Researcher: A phenylalanine on one of the target's helices sits at the heart of this site, with an arginine and a tyrosine close by. The target is the UPF0310 protein LFA_2565 from Pseudomonadota, and the binder is an antibody Fv.

Target sequence: MNRNWLAVASAEHVRHGRQLGIMQVCHGQLAPLRRLKSGDYITYYSPTITFRGKDKIQSFTALGRVKYGEPYQVVMTAGFCPYRLDVDWFPTQEASIIPLLNTLELTKGRMNWGYPLRFGLVPLSEHDMRIIAQAMNRSFA

Starting design: VH: QVQLVQSGAEVKKPGASVKVSCKASGYTFEKHPIHWVRQAPGQGLEWMGYIFPLTELIKYNEKFKGKATMTSDTSASTAYMELSSLRSDDTAVYYCARDYGSTISFAYWGQGTTVTVSS VL: DIVMTQSPSTLSASVGDRVTITCKASQSIGNDLAWYQQKPGKAPKLLISDASNLQSGVPSRFSGSGSGTEFTLTISSLQPDDFATYFCQQYYDDSLTFGQGTKLEIK

Here is the predicted structure of the unmutated complex.
Amino acid sequence: MNRNWLAVASAEHVRHGRQLGIMQVCHGQLAPLRRLKSGDYITYYSPTITFRGKDKIQSFTALGRVKYGEPYQVVMTAGFCPYRLDVDWFPTQEASIIPLLNTLELTKGRMNWGYPLRFGLVPLSEHDMRIIAQAMNRSFA
Amino acid sequence: QVQLVQSGAEVKKPGASVKVSCKASGYTFEKHPIHWVRQAPGQGLEWMGYIFPLTELIKYNEKFKGKATMTSDTSASTAYMELSSLRSDDTAVYYCARDYGSTISFAYWGQGTTVTVSS
Amino acid sequence: DIVMTQSPSTLSASVGDRVTITCKASQSIGNDLAWYQQKPGKAPKLLISDASNLQSGVPSRFSGSGSGTEFTLTISSLQPDDFATYFCQQYYDDSLTFGQGTKLEIK
């Protein structure tokens, strides 16, 4: 059975990954990517537009399905060799998390709703993924 | 009740390595990050990083990249921190800590492990 | 990194005194601030989270206030058990930082 995942990155990083058909998590770490299997669903949440920026967006910015293959390493610079997975990113629209805070199992009932979103990659329930996908104008049928 | 119990004091020579353990109980180990904090003699507290066992995600303070290696063993409910190429200025008390689960404030601390590096 | 600067570094006070310790952040951190008490040879103890939320089991003479860049810890009537070192800590950024500490000594 396919699992559902939420990853966290700035919107600019997500847009770059969407153009390339890839994902990276947590500065290019391998071990978290090994938790994802081919056919798993993945969404990105972006707190800001730029990395460490103050330009809040607080939105889901991508939705896709992990492709066949294992994580692989690339050389981007001499000091940065991140691991990647290939992803089939669906055409979707961005959707604010704010109207969903009391509906998502991930965030409802939490005084600090941002806490679970600080850990880079977390599993999602089927309930939450359907709500997110619906907000992003995508049906899982 | 949440408890973090650390391994005992270590005395090491420069160039050696040391691995400190932090055994957790009283909660679901994989659902909370374990943080490491050091305190050099007579000094303040310095955050070293965390490991999140659920996803195996690690975040290091940049100062400690290449010096510290954090791992965990969920079956043993234990987090580890290894320090390599020890120098005398690595002499400190090393704490493991767990956040509250709603803020990244450390509600639970191990008793500390003193690592002494001397020739 | 966000620099947390505590003042004073050392404070001498008597039992019954009202004591105030200040922590300043190098940028706004909202309310993402914790206070800790540490006694010699012991691990730190969390007193306050979210700048003002007193932890369970912490005496009501402890209080925290402030937001943004300036925060205070107040002990309304100092007791013998309160002589210790106090640290602030921010968790606004992913790279967590502590203040340098304030040592509270008996006068």

How do the two meet?

Modeller: All structures and changes in binding here are computed, and none is confirmed by experiment. Numbering is sequential along each chain, with H: for heavy, L: for light and no prefix for the target.

That phenylalanine is F119, surrounded by H:P33, H:Y50, H:F52 and H:L57. Its neighbour R118 forms a salt bridge with L:D94 and hydrogen bonds with the backbones of L:Y91 and L:D93. From CDR-H3, H:D99 and H:I104 lie against Y115.

Researcher: What does the first step, H:S102F in CDR-H3, do?

Modeller: It is predicted to be damaging, so the starting design remains the current lead. The serine's backbone hydrogen-bonds to N112, whereas the variant has no reliable pose. A bulky ring may fit this part of the loop poorly, but that is an inference.

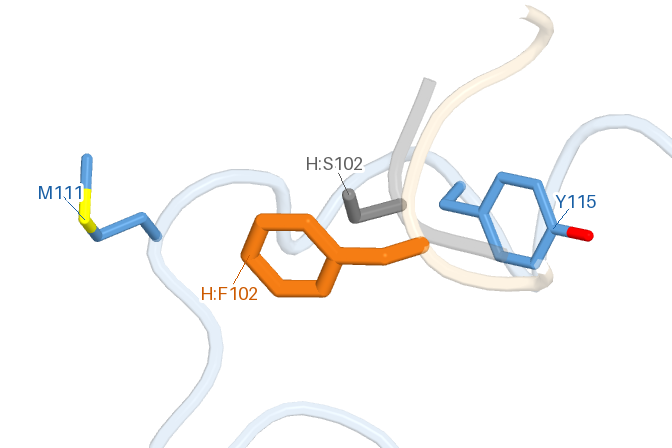
H:S102F is shown near M111 and Y115, with the old side chain gray, the new one orange and target residues blue. Each close-up shows one of several predicted models, with close polar atoms joined by dashes; a bond that most other predictions lack is treated as absent in the text.

Researcher: And H:T103L, next door?

Modeller: That ranks worse and is dropped. The threonine only grazes N112 and Y115, and the leucine variant cannot be placed with confidence. Such light contacts do not explain the loss.

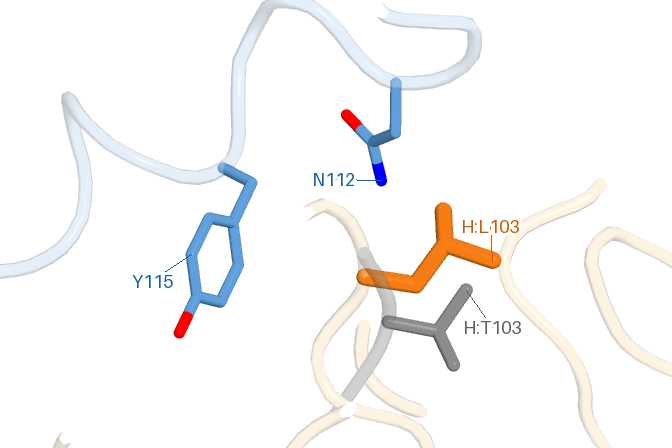
H:T103L is shown beside N112 and Y115.

Researcher: What about H:T55V, in CDR-H2?

Modeller: The variant is predicted to bind more weakly, so threonine stays. H:T55 lightly brushes A31, P32, R35 and L121, while the pose with valine is uncertain. Valine has nearly the same shape, with a methyl in place of the hydroxyl, which suggests that the polar group matters.

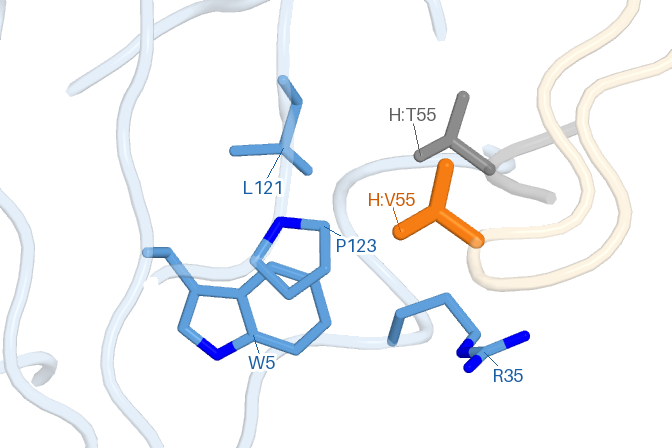
H:T55V is shown among W5, R35, L121 and P123.

Researcher: How does H:Y50H, also in CDR-H2, fare?

Modeller: It is predicted to be deleterious and is not kept. The tyrosine rests against F119, and no dependable pose emerges with histidine. A smaller, more polar ring is plausibly a poorer partner for that hydrophobic side chain.

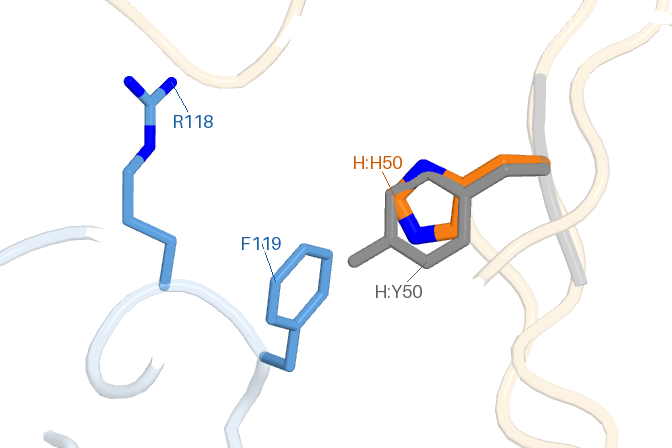
H:Y50H is laid onto the earlier design's pose, beside R118 and F119.

Researcher: What happens with H:G101S, in CDR-H3?

Modeller: It ranks worse, leaving the current lead unchanged. The glycine makes only glancing contact with R110 and Y115, and the serine variant's placement is unresolved. The loop may need glycine's small size or its freedom to adopt unusual backbone angles.

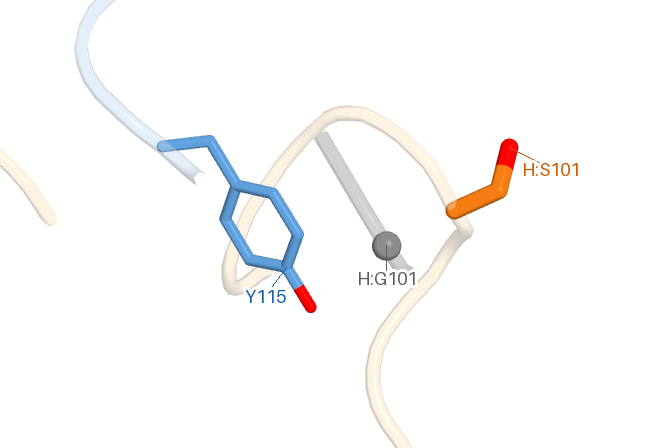
H:G101S is shown next to Y115.

Researcher: And an aromatic ring in CDR-H2, with H:T55F?

Modeller: This mutation is predicted to be damaging and is set aside. Threonine's faint contacts around R35 and L121 give way to a complex too uncertain to interpret. Phenylalanine adds bulk, but valine also ranks worse, so their shared lack of a hydroxyl is the simpler reading.

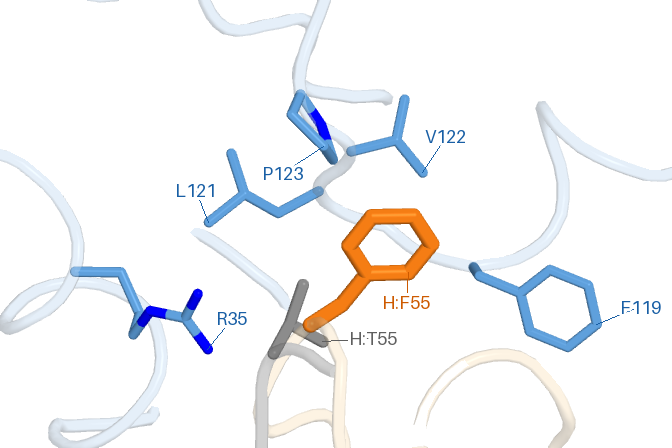
H:T55F is laid onto the earlier design's pose, near R35, F119, L121, V122 and P123.

Researcher: What does H:I104L do in CDR-H3?

Modeller: The modelled interface improves, and this variant becomes the current lead. Isoleucine lies against Y115 and R118, whereas leucine meets Y115 and F119. Moving the branch one carbon outward may let the same hydrophobic volume fit the aromatic rings better. The backbone hydrogen bond from H:S102 to N112 disappears, so it seems dispensable.

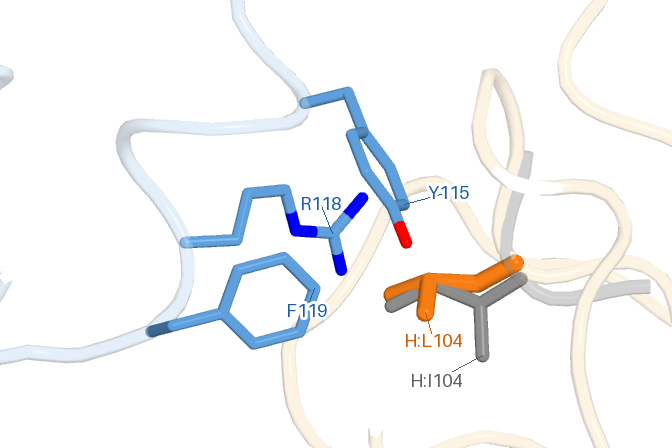
H:I104L is shown with Y115, R118 and F119.

Researcher: How about H:L54D, in CDR-H2?

Modeller: It ranks far worse than the current lead and is discarded. The leucine leans on P123 while its backbone hydrogen-bonds to R35, and the aspartate variant has no trustworthy pose. An acid near an arginine can look attractive, but a backbone bond needs no charged side chain. The likely cost is losing the nonpolar contact with the proline.

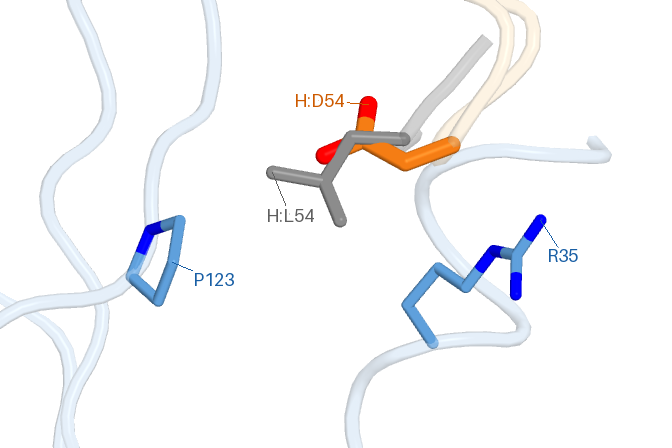
H:L54D is laid onto the earlier design's pose, beside R35 and P123.

Researcher: What is the prediction for H:Y50F?

Modeller: It is predicted to bind much more tightly, and joins H:I104L in the current lead. Before this step, the tyrosine contacts F119 and hydrogen-bonds to the backbone of R118. Phenylalanine keeps the F119 contact and gives up the bond.

Elsewhere, H:K59 now bonds to the R118 backbone, H:T55 to the L121 backbone and H:K65 to the target's H27, while H:L104 loses its contact with F119. Removing the hydroxyl may let CDR-H2 settle more favorably. Taken with the histidine result, this points to a preference for a nonpolar ring.

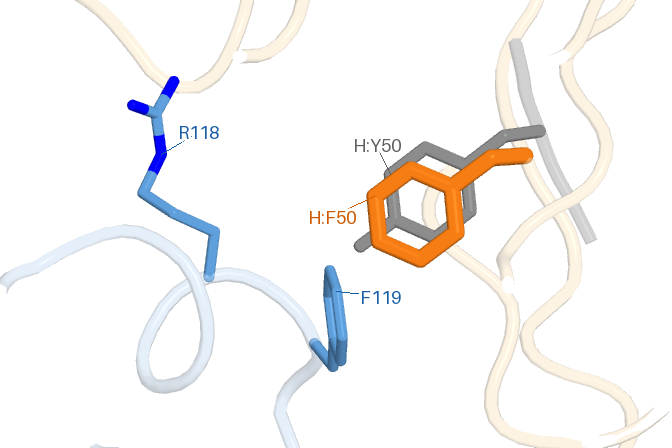
H:Y50F is shown beside R118 and F119.

Researcher: On the light chain, what does L:S95T do?

Modeller: It is predicted to be neutral and is not carried forward. Serine and threonine alike just skim R52 from CDR-L3. The bond between H:K65 and the target's H27 is lost without evident cost, suggesting that it contributes little.

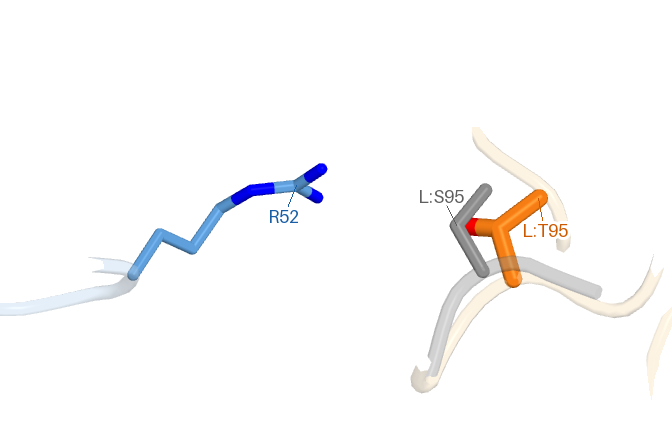
L:S95T is shown near R52.

Researcher: And H:T55L, on the current lead?

Modeller: That is predicted to be strongly deleterious, so threonine is retained. H:T55 now nestles against L121 and hydrogen-bonds to its backbone. The leucine variant yields no convincing pose, and its side chain cannot make that bond, which fits a need for the hydroxyl.

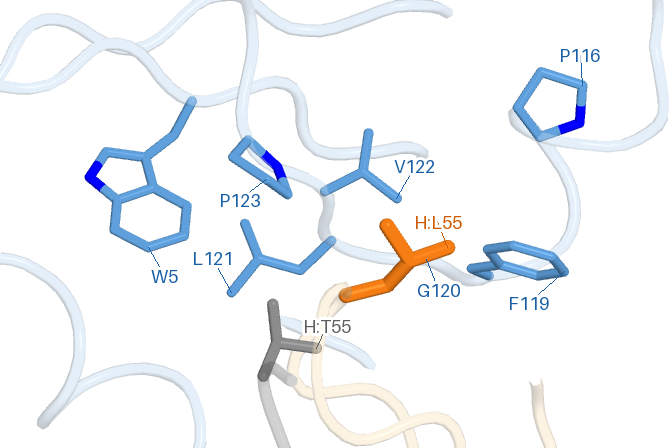
H:T55L is laid onto the earlier design's pose, among target residues including W5, F119, L121 and P123.

Researcher: What comes of H:Y100T, in CDR-H3?

Modeller: It is predicted to be advantageous and enters the current lead. Neither tyrosine nor threonine touches the target consistently, so the contacts do not explain the gain. An indirect effect on the loop's shape is possible.

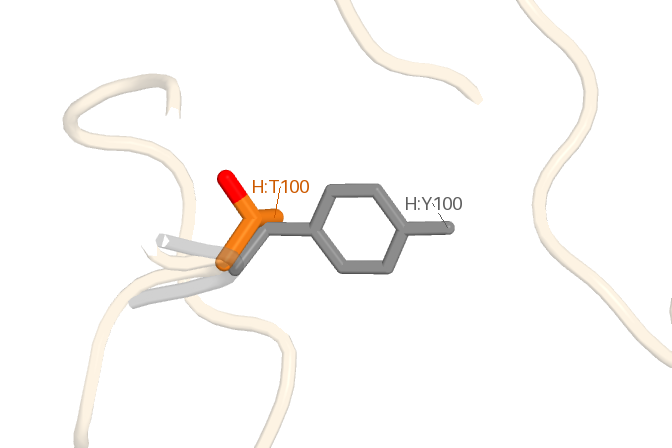
H:Y100T is shown with no target residue close enough to be drawn.

Researcher: How does a shorter acid fare, with H:E56D in CDR-H2?

Modeller: It is predicted to be tolerated, with no clear gain, so glutamate stays. Both acids touch A31 and form a salt bridge with R35, but only glutamate also packs against that arginine. The charge pairing may matter more than side-chain length.

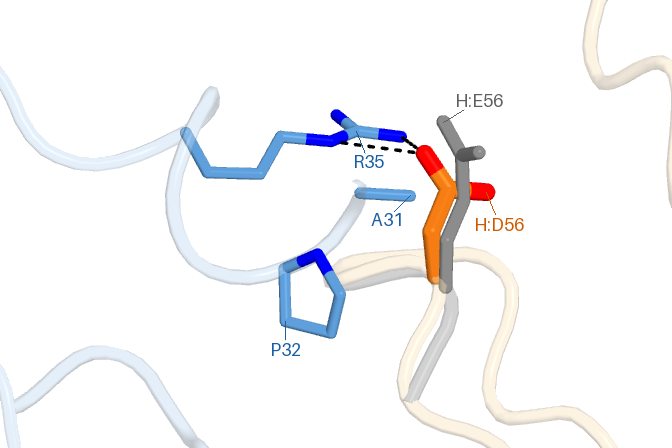
H:E56D is shown with A31, P32 and R35.

Researcher: What about L:S95Y, in CDR-L3?

Modeller: It ranks about the same, and the current lead stands. Tyrosine lies against R52, which serine scarcely reaches, but H:K59 loses its hydrogen bond to the R118 backbone. The changes may offset each other, or neither may count for much.

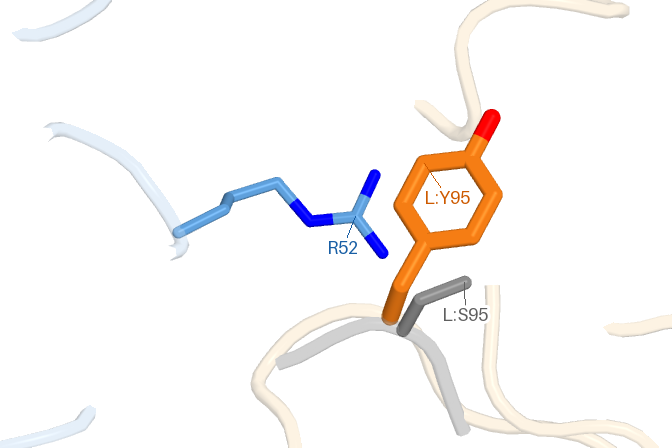
L:S95Y is shown beside R52.

Researcher: And H:T55I, in CDR-H2?

Modeller: The modelled interface deteriorates sharply, and the mutation is rejected. Isoleucine contacts F119 and V122, replacing threonine's packing and hydrogen bond at L121. The pose shifts, with H:F52 leaving V122 and H:L57 leaving V25 and P32. Isoleucine and valine both keep threonine's branching, so shape alone seems insufficient. The hydroxyl may help hold the loop in register.

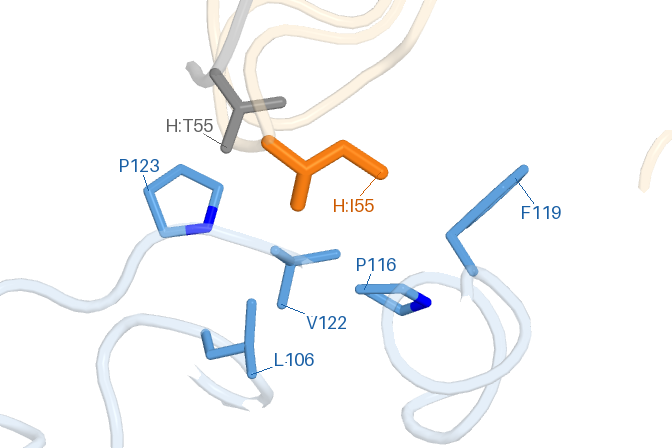
H:T55I is shown near L106, P116, F119, V122 and P123 of the target, with the old binder laid onto the new pose.

Researcher: What does H:H32Y do, in CDR-H1?

Modeller: Predicted binding is essentially unchanged, so histidine stays. Either ring only brushes Y115, consistent with a position at the margin of the interface.

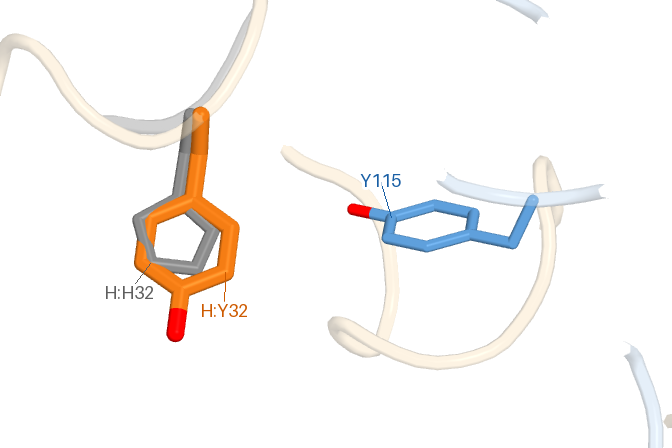
H:H32Y is shown near Y115.

Researcher: Which design ranks best overall?

Modeller: The one carrying H:Y50F/H:Y100T/H:I104L. It ranks far better than the start, and its interface is predicted with confidence.

Final design: VH: QVQLVQSGAEVKKPGASVKVSCKASGYTFEKHPIHWVRQAPGQGLEWMGFIFPLTELIKYNEKFKGKATMTSDTSASTAYMELSSLRSDDTAVYYCARDTGSTLSFAYWGQGTTVTVSS VL: DIVMTQSPSTLSASVGDRVTITCKASQSIGNDLAWYQQKPGKAPKLLISDASNLQSGVPSRFSGSGSGTEFTLTISSLQPDDFATYFCQQYYDDSLTFGQGTKLEIK

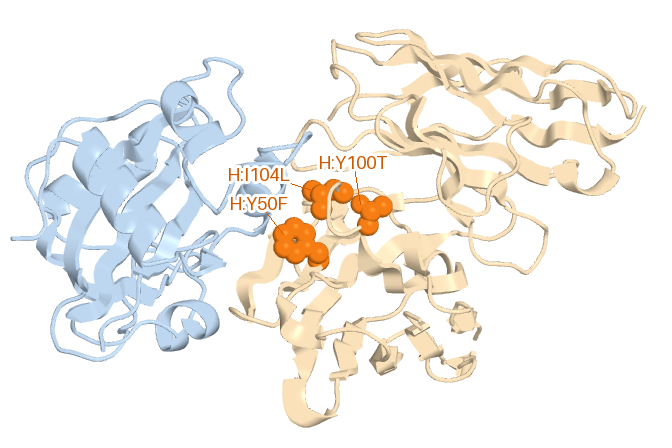
The whole final complex is shown with the target pale blue, the binder pale orange and the side chains of H:Y50F/H:Y100T/H:I104L as orange spheres.

Researcher: So what does this target want from a binder?

Modeller: The predictions favor a nonpolar cradle for F119, made of H:P33, H:F50 and H:F52, with phenylalanine preferred to tyrosine or histidine at H:50. Along CDR-H2 they favor hydrophobic side chains interspersed with polar ones. H:L54 covers P123, and H:L57 lies across V25, C26, P32, G120 and L121. Between them, H:T55 bonds to the L121 backbone, and either acid at H:56 pairs with R35.

In the best model, R118 is held by the charge of L:D94, the backbones of L:Y91 and L:D93, and a bond from H:K59 to its own backbone. Leucine is favored over isoleucine at H:104, where it ends up against Y115 and R118. Hydrogen bonds also link H:D99 to Y115, L:D50 to N112 and the H:I58 backbone to Q29, though no step probes those positions.

The predictions disfavor hydrophobic replacements for H:T55, aspartate at H:54, and the larger side chains tried at H:G101, H:S102 and H:T103. They prefer threonine to tyrosine at H:100, and are largely indifferent to the substitutions tried at H:32 and L:95.